# Reshaping a minibinder against a KTSC domain

A methionine at the very start of the target chain lies beside a set of strands that display tyrosines, aliphatic side chains and a few polar groups. This is the binding site on the target, a KTSC domain-containing protein from an unclassified Cetobacterium.

Target sequence: MIKLNFRKIDKSPVENIYYYKEDETLLVELKSSLIYMCHDVPFDNIMDILKVIESGEDPISTIKKFNPIII

The starting design is an 88-residue helical minibinder: DKEEELKKIIKIAILFIKMLKEIGEVLAELKEEAETETETETETERKRQRVKNLLKFIKRIFIKLVRRAGGISDKEAEAMFEEVLAEA

Predicted complex (target, then binder):
């Protein structure tokens, strides 16, 4: 499990992002403590998600495209 | 739909198993490195922190699995987790 580094924005709901490269599983931990678990997320899509988070756009809409399981 | 919910439970359980496997691997590394003195204190502390983070996620995943499978509240599932942990 790799912790992904990104520039944090104070208004962003995202606290941490983790990735399992071997099975392309993305974990997004929110400041609310919810975890979005997304399966079948290629690494190229991870870079796009990080760009959205760092831009100040709504990352939850992007994450929802991967049909997450909320933990 | 029962089939769809079962698939979600299975996916969460697989994640739980992966985290347990990773904890076991990191603990084995820490033991070997301590016995051979082949690793720095900085790297040892990074591995300890990794285990702490995985244990935090393990607890949250366990609570969610018990809630989904057993139809109990998050507080009840947390109490069960803490009870089992205290007995270990």
């Amino acid at each position: 499990m790799i912790k992904l580094n990104f520039r944090k924005i104070d208004k962003s709901p995202v606290e941490n992002i983790y990735y399992y490269k071997e099975d392309e599983t993305l974990l997004v931990e929110l400041k609310s403590s919810l975890i979005y678990m997304c399966h079948d997320v290629p690494f190229d899509n991870i870079m796009d998600i990080l760009k959205v988070i760092e831009s100040g756009e709504d990352p939850i809409s992007t994450i929802k495209k991967f049909n997450p399981i909320i933990i | 739909d029962k089939e769809e919910e079962l698939k979600k439970i299975i996916k969460i359980a697989i994640l739980f198993i992966k985290m347990l496997k990773e904890i076991g691997e990191v603990l084995a590394e820490l033991k070997e490195e301590a016995e051979t003195e082949t690793e720095t204190e900085t790297e040892t502390e990074r591995k300890r922190q990794r285990v702490k983070n995985l244990l935090k996620f393990i607890k949250r995943i366990f609570i969610k699995l018990v809630r989904r499978a057993g139809g109990i509240s998050d507080k009840e599932a947390e109490a069960m987790f803490e009870e089992v942990l205290a007995e270990a």

All structures and binding outcomes here are computed, and none has been measured.

Binder helix 1 runs past target Y20, D23, M37 and I69, while helix 2 faces target M1, Y18, E29, I35 and I71. Each variant is made from the best design so far, called the template. Target residues are always labelled as such, and all others belong to the binder.

## 1. F57W

F57, in helix 2, rests against target M1, Y18, E29 and I35. The predicted effect of F57W on binding is positive, and the mutation enters the template. Tryptophan exchanges the contact with target E29 for one with target L27, so the larger ring may cover more nonpolar surface. Elsewhere, I12 shifts from target M37 to target I71, and R68 gains a hydrogen bond to the backbone of target I70.

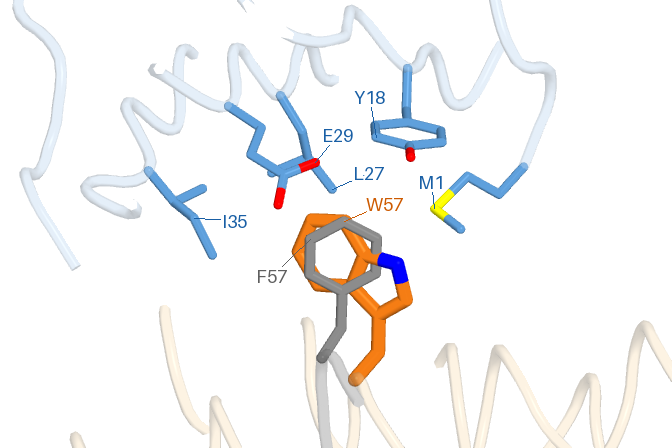
F57W, with the old side chain in gray, the new one in orange, and target M1, Y18, L27, E29 and I35 in blue. These views use one predicted model apiece and draw its polar contacts as dashes; the text counts only contacts that most of the models share.

## 2. L15R, K52E and G70L

L15, in helix 1, sits on target Y20, L27 and M37, whereas K52 and G70 in helix 2 make no lasting target contact. This variant is predicted to bind far less strongly. It has no reliable pose, and burial of arginine's charge is one possible cause.

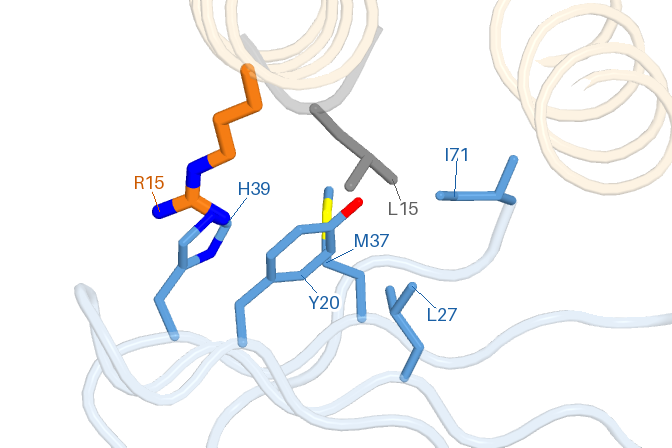
L15R overlaid on the template's pose, near target Y20, L27 and M37.

## 3. L15R

Now the leucine on that hydrophobic patch is the only residue changed. Think of L15R as a large downgrade to modelled binding. Again no dependable pose emerges, so arginine alone is enough to upset this template, perhaps because its charged tip cannot settle beside a polar partner.

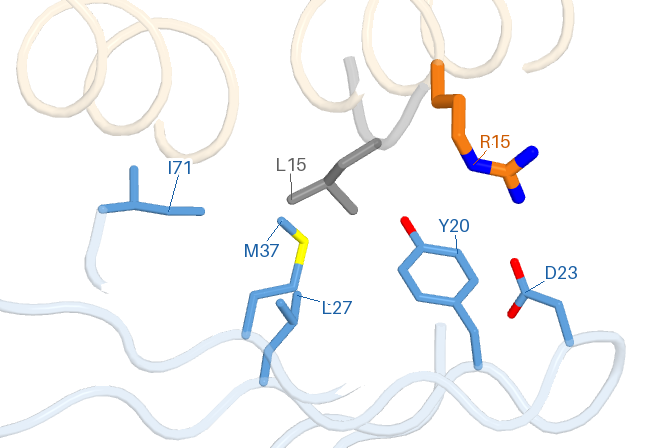
L15R overlaid on the template's pose, near target Y20, D23, L27 and M37.

## 4. L54I

L54, in helix 2, only grazes target M1. With L54I in place, the binder is predicted to underperform the template. Its placement becomes uncertain, which so light a contact hardly explains. Isoleucine branches close to the backbone and may suit the helix less well.

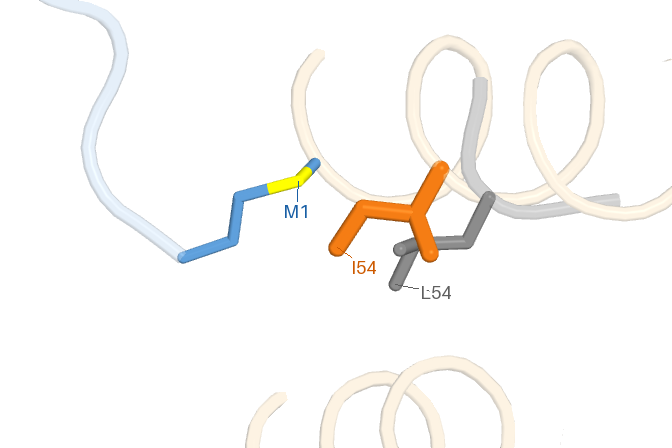
L54I beside target M1.

## 5. K11S, L15R and R50H

K11 in helix 1 leans on target H39 and I69, L15 covers the hydrophobic patch, and R50 in helix 2 brushes target M1. Predicted affinity goes sharply down. No clear pose is found, and L15R could account for that by itself.

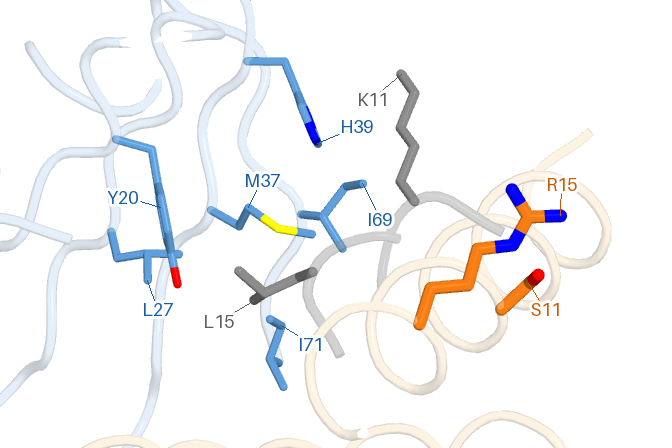
L15R and K11S overlaid on the template's pose, near target Y20, M37, H39 and I69.

## 6. L15R, R50H and L54I

Here L15 changes along with R50 and L54, both at the fringe of target M1. The computed effect on binding is strongly negative. The pose is unresolved, and the accompanying mutations evidently do not rescue arginine.

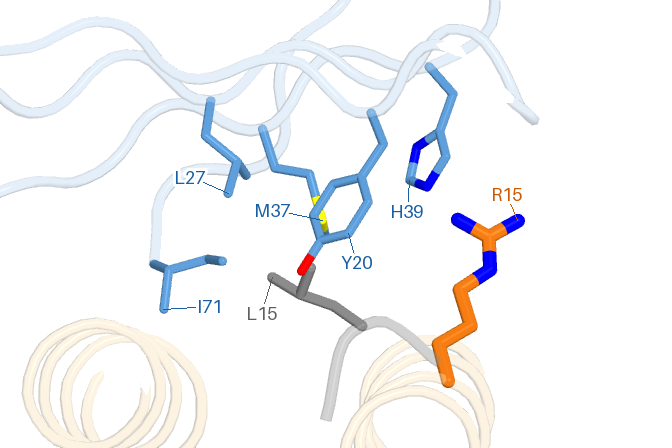
L15R overlaid on the template's pose, among target Y20, L27, M37, H39 and I71.

## 7. E22D

E22, in helix 1, lies against target M1, and aspartate keeps its charge on a shorter side chain. The E22D variant is expected to bind much less strongly. There is no trustworthy pose to inspect, but the result suggests that reach matters here.

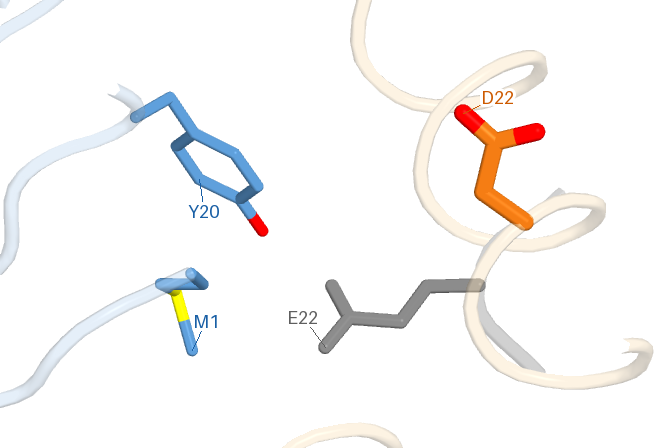
E22D with target M1 and Y20.

## 8. E22A

Alanine removes both the charge and most of the side chain that meets target M1. Think of E22A as a major downgrade to predicted binding. The binder again lacks a settled position. Together with variant 7, this points to a need for glutamate's length, possibly to bring its acidic group to the target.

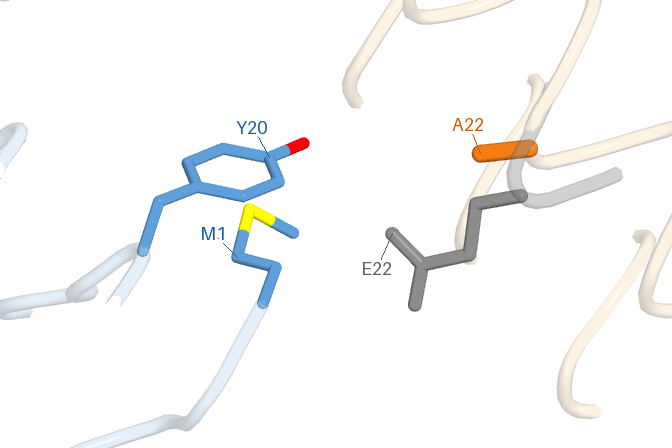
E22A overlaid on the template's pose, near target M1 and Y20.

## 9. L15M

The leucine touching target Y20, L27 and M37 becomes a longer, more flexible nonpolar residue. With L15M in place, the modelled binder falls short of the template. Methionine trades target L27 for target T25, while target Y20 gains a hydrogen bond from E22 and loses contact with K18. Branched leucine may fill this patch more snugly.

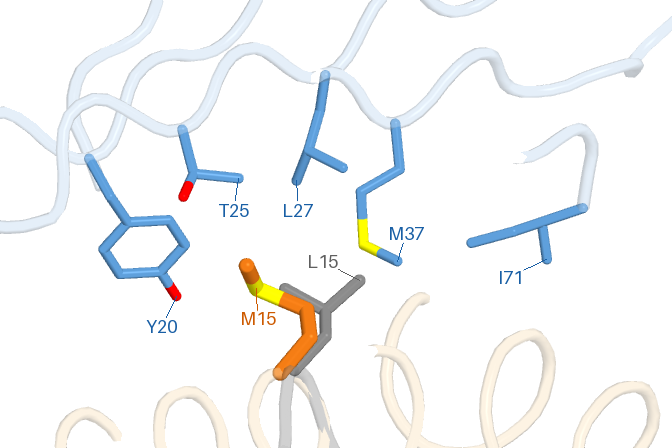
L15M with target Y20, T25, L27 and M37.

## 10. R60T

R60, in helix 2, forms a salt bridge with target E29, hydrogen-bonds to the backbone of target S33 and touches target I35. R60T brings predicted affinity down. The pose is uncertain, but threonine is uncharged and probably too short to keep those polar links. The template still carries only F57W.

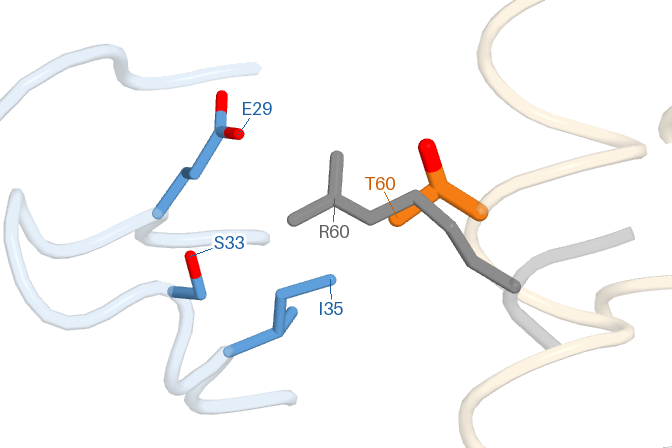
R60T with target E29, S33 and I35.

## 11. L15R, R50H and W57L

L15 meets target Y20, L27 and M37, R50 skims target M1, and W57 spans target M1, Y18, L27 and I35. The predicted effect of this combination is positive, and all three mutations join the template.

R15 lies along target Y20 and M37, hydrogen-bonds to target T25 and forms a salt bridge with target D23. H50 hydrogen-bonds to the backbone of target M1, and L57 retains target M1 and Y18. Target Y20 gains contact with M19 and a hydrogen bond from E22.

Every earlier R15 variant carried W57, including those with H50. The smaller leucine may let the helices settle so that arginine reaches its partners, although W57L is not tested alone. A mutation's value can depend on the residues around it.

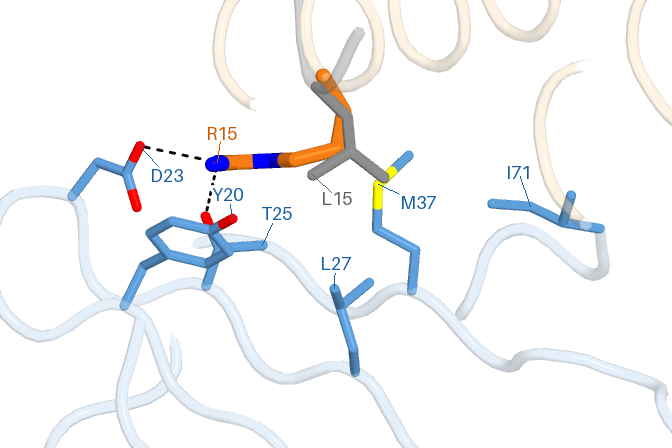
L15R with target Y20, D23, T25 and M37.

## 12. K8I, I61W and R68V

K8 in helix 1 touches target I69. In helix 2, I61 meets target I71, and R68 hydrogen-bonds to the backbone of target I70. This variant is predicted to bind far more weakly and yields no convincing pose. Crowding by tryptophan or loss of the hydrogen bond could be responsible, but the mutations cannot be separated.

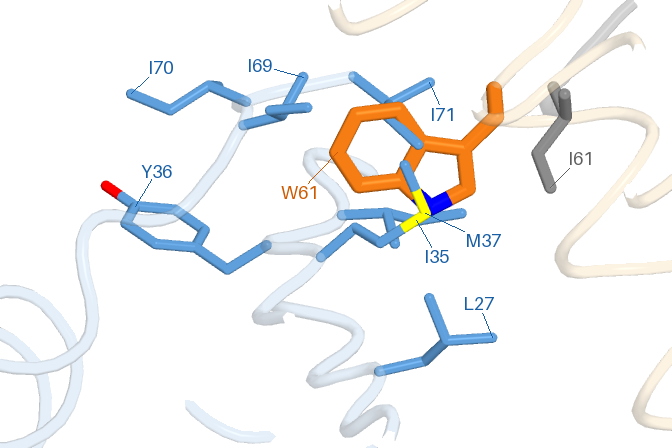
I61W overlaid on the template's pose, near target I35, M37, I69 and I71.

## 13. K11S

K11 extends over target H39 and I69. Think of K11S as neutral for predicted binding, leaving the template unchanged. Serine makes only glancing contact with target M37, H39 and I69, so lysine's contacts seem dispensable.

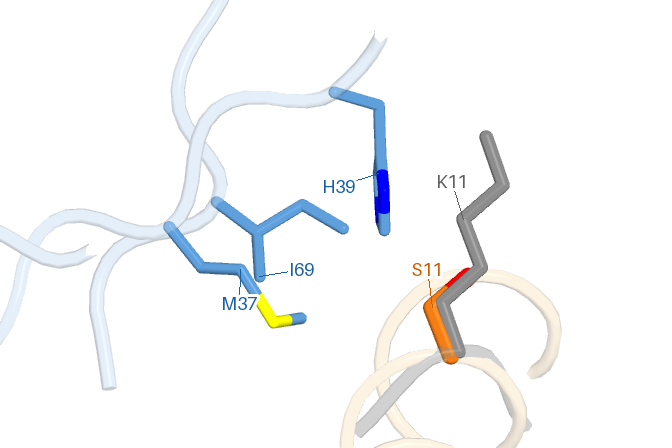
K11S with target M37, H39 and I69.

## 14. K11S, N53D and D74E

K11S returns alongside mutations of N53, which touches target Y18 from helix 2, and D74, which has no steady target partner in helix 3. With these in place, the binder is predicted to outbind the template, and all three are kept.

D53 stays against target Y18 and adds a salt bridge to target K3, while E74 remains unengaged. The bridge is a plausible, though unisolated, reason for the gain. It comes despite M19 leaving target Y20, H50 no longer resting on target M1, and R68 losing its hydrogen bond.

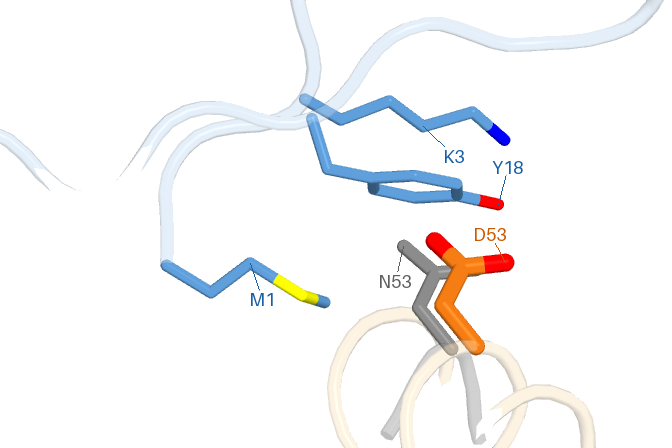
N53D with target M1, K3 and Y18.

## 15. R15M

R15 combines contact along target Y20 and M37 with polar links to target D23 and T25. Computed affinity drops steeply with R15M. Methionine covers similar surface and adds target L27, but makes neither polar link. K56 also loses its bonds to target Y18 and E29. In this template, arginine's charged tip seems worth more than extra nonpolar contact.

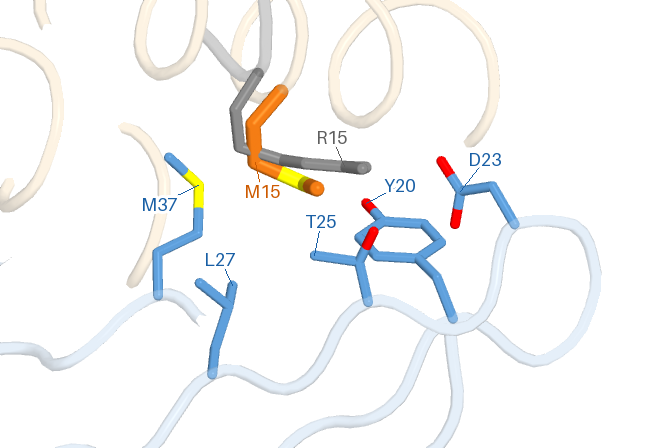
R15M with target Y20, D23, T25, L27 and M37.

## 16. K64S

K64, in helix 2, rests on target I71. The modelled effect of K64S on binding is positive, and this variant becomes the template. Serine still touches target I71, while M19 regains target Y20 and R68 recovers its bond to target I70. A smaller side chain may let the binder seat more comfortably.

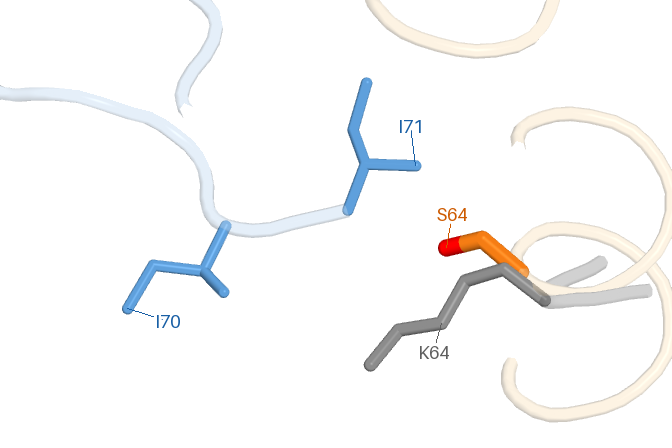
K64S with target I70 and I71.

## 17. A13G, E22D and L54I

A13, in helix 1, has no regular target contact. E22 now hydrogen-bonds to target Y20 and the backbone of target M1, a residue that L54 also touches. This variant is predicted to bind less strongly. D22 keeps the bond to target Y20 but loses the backbone bond, and I54 still meets target M1. Shorter reach fits variant 7, though glycine and isoleucine may also weaken their helices.

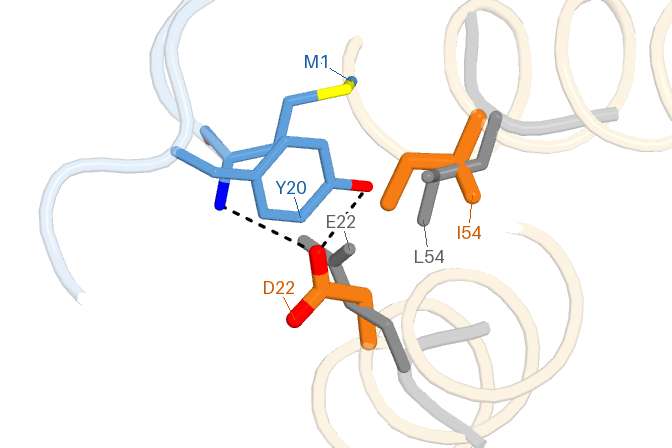
E22D and L54I with target M1 and Y20.

## What this target wants from a binder

The best design is variant 16, predicted to bind far better than the start. It carries K11S, L15R, R50H, N53D, F57L, K64S and D74E.

Final sequence: DKEEELKKIISIAIRFIKMLKEIGEVLAELKEEAETETETETETERKRQHVKDLLKLIKRIFISLVRRAGGISEKEAEAMFEEVLAEA

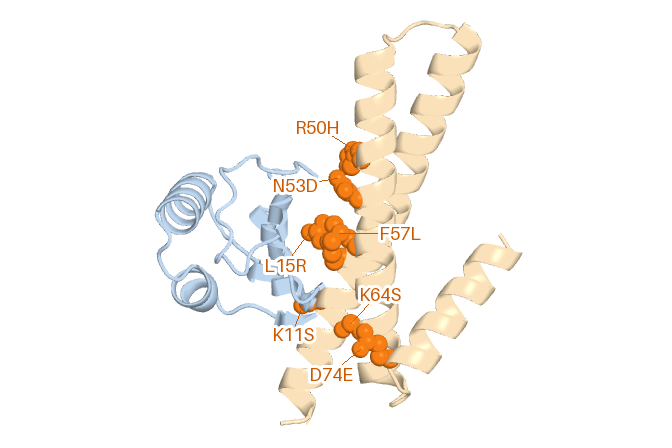
The final complex, with the target in pale blue, the binder in pale orange and side chains that differ from the start as orange spheres.

On helix 1, the predictions favor long side chains with charged tips: glutamate at 22 for target M1 and Y20, and arginine at 15 for target D23 and T25. That arginine is favored with leucine at 57. With tryptophan there, leucine is the best residue tried at 15. Position 11 tolerates serine.

On helix 2, they favor leucines at 54 and 57 around target M1, arginine over threonine at 60, and a small serine at 64 beside target I71. The best design also matches charges, pairing D53 with target K3 and K56 with target E29, though neither pairing is tested alone.

The predictions argue against shortening E22, placing methionine at 15 or isoleucine at 54, and combining R15 with W57. They also disfavor making K8I, I61W and R68V together, where the original side chains line the target strand from I69 to I71.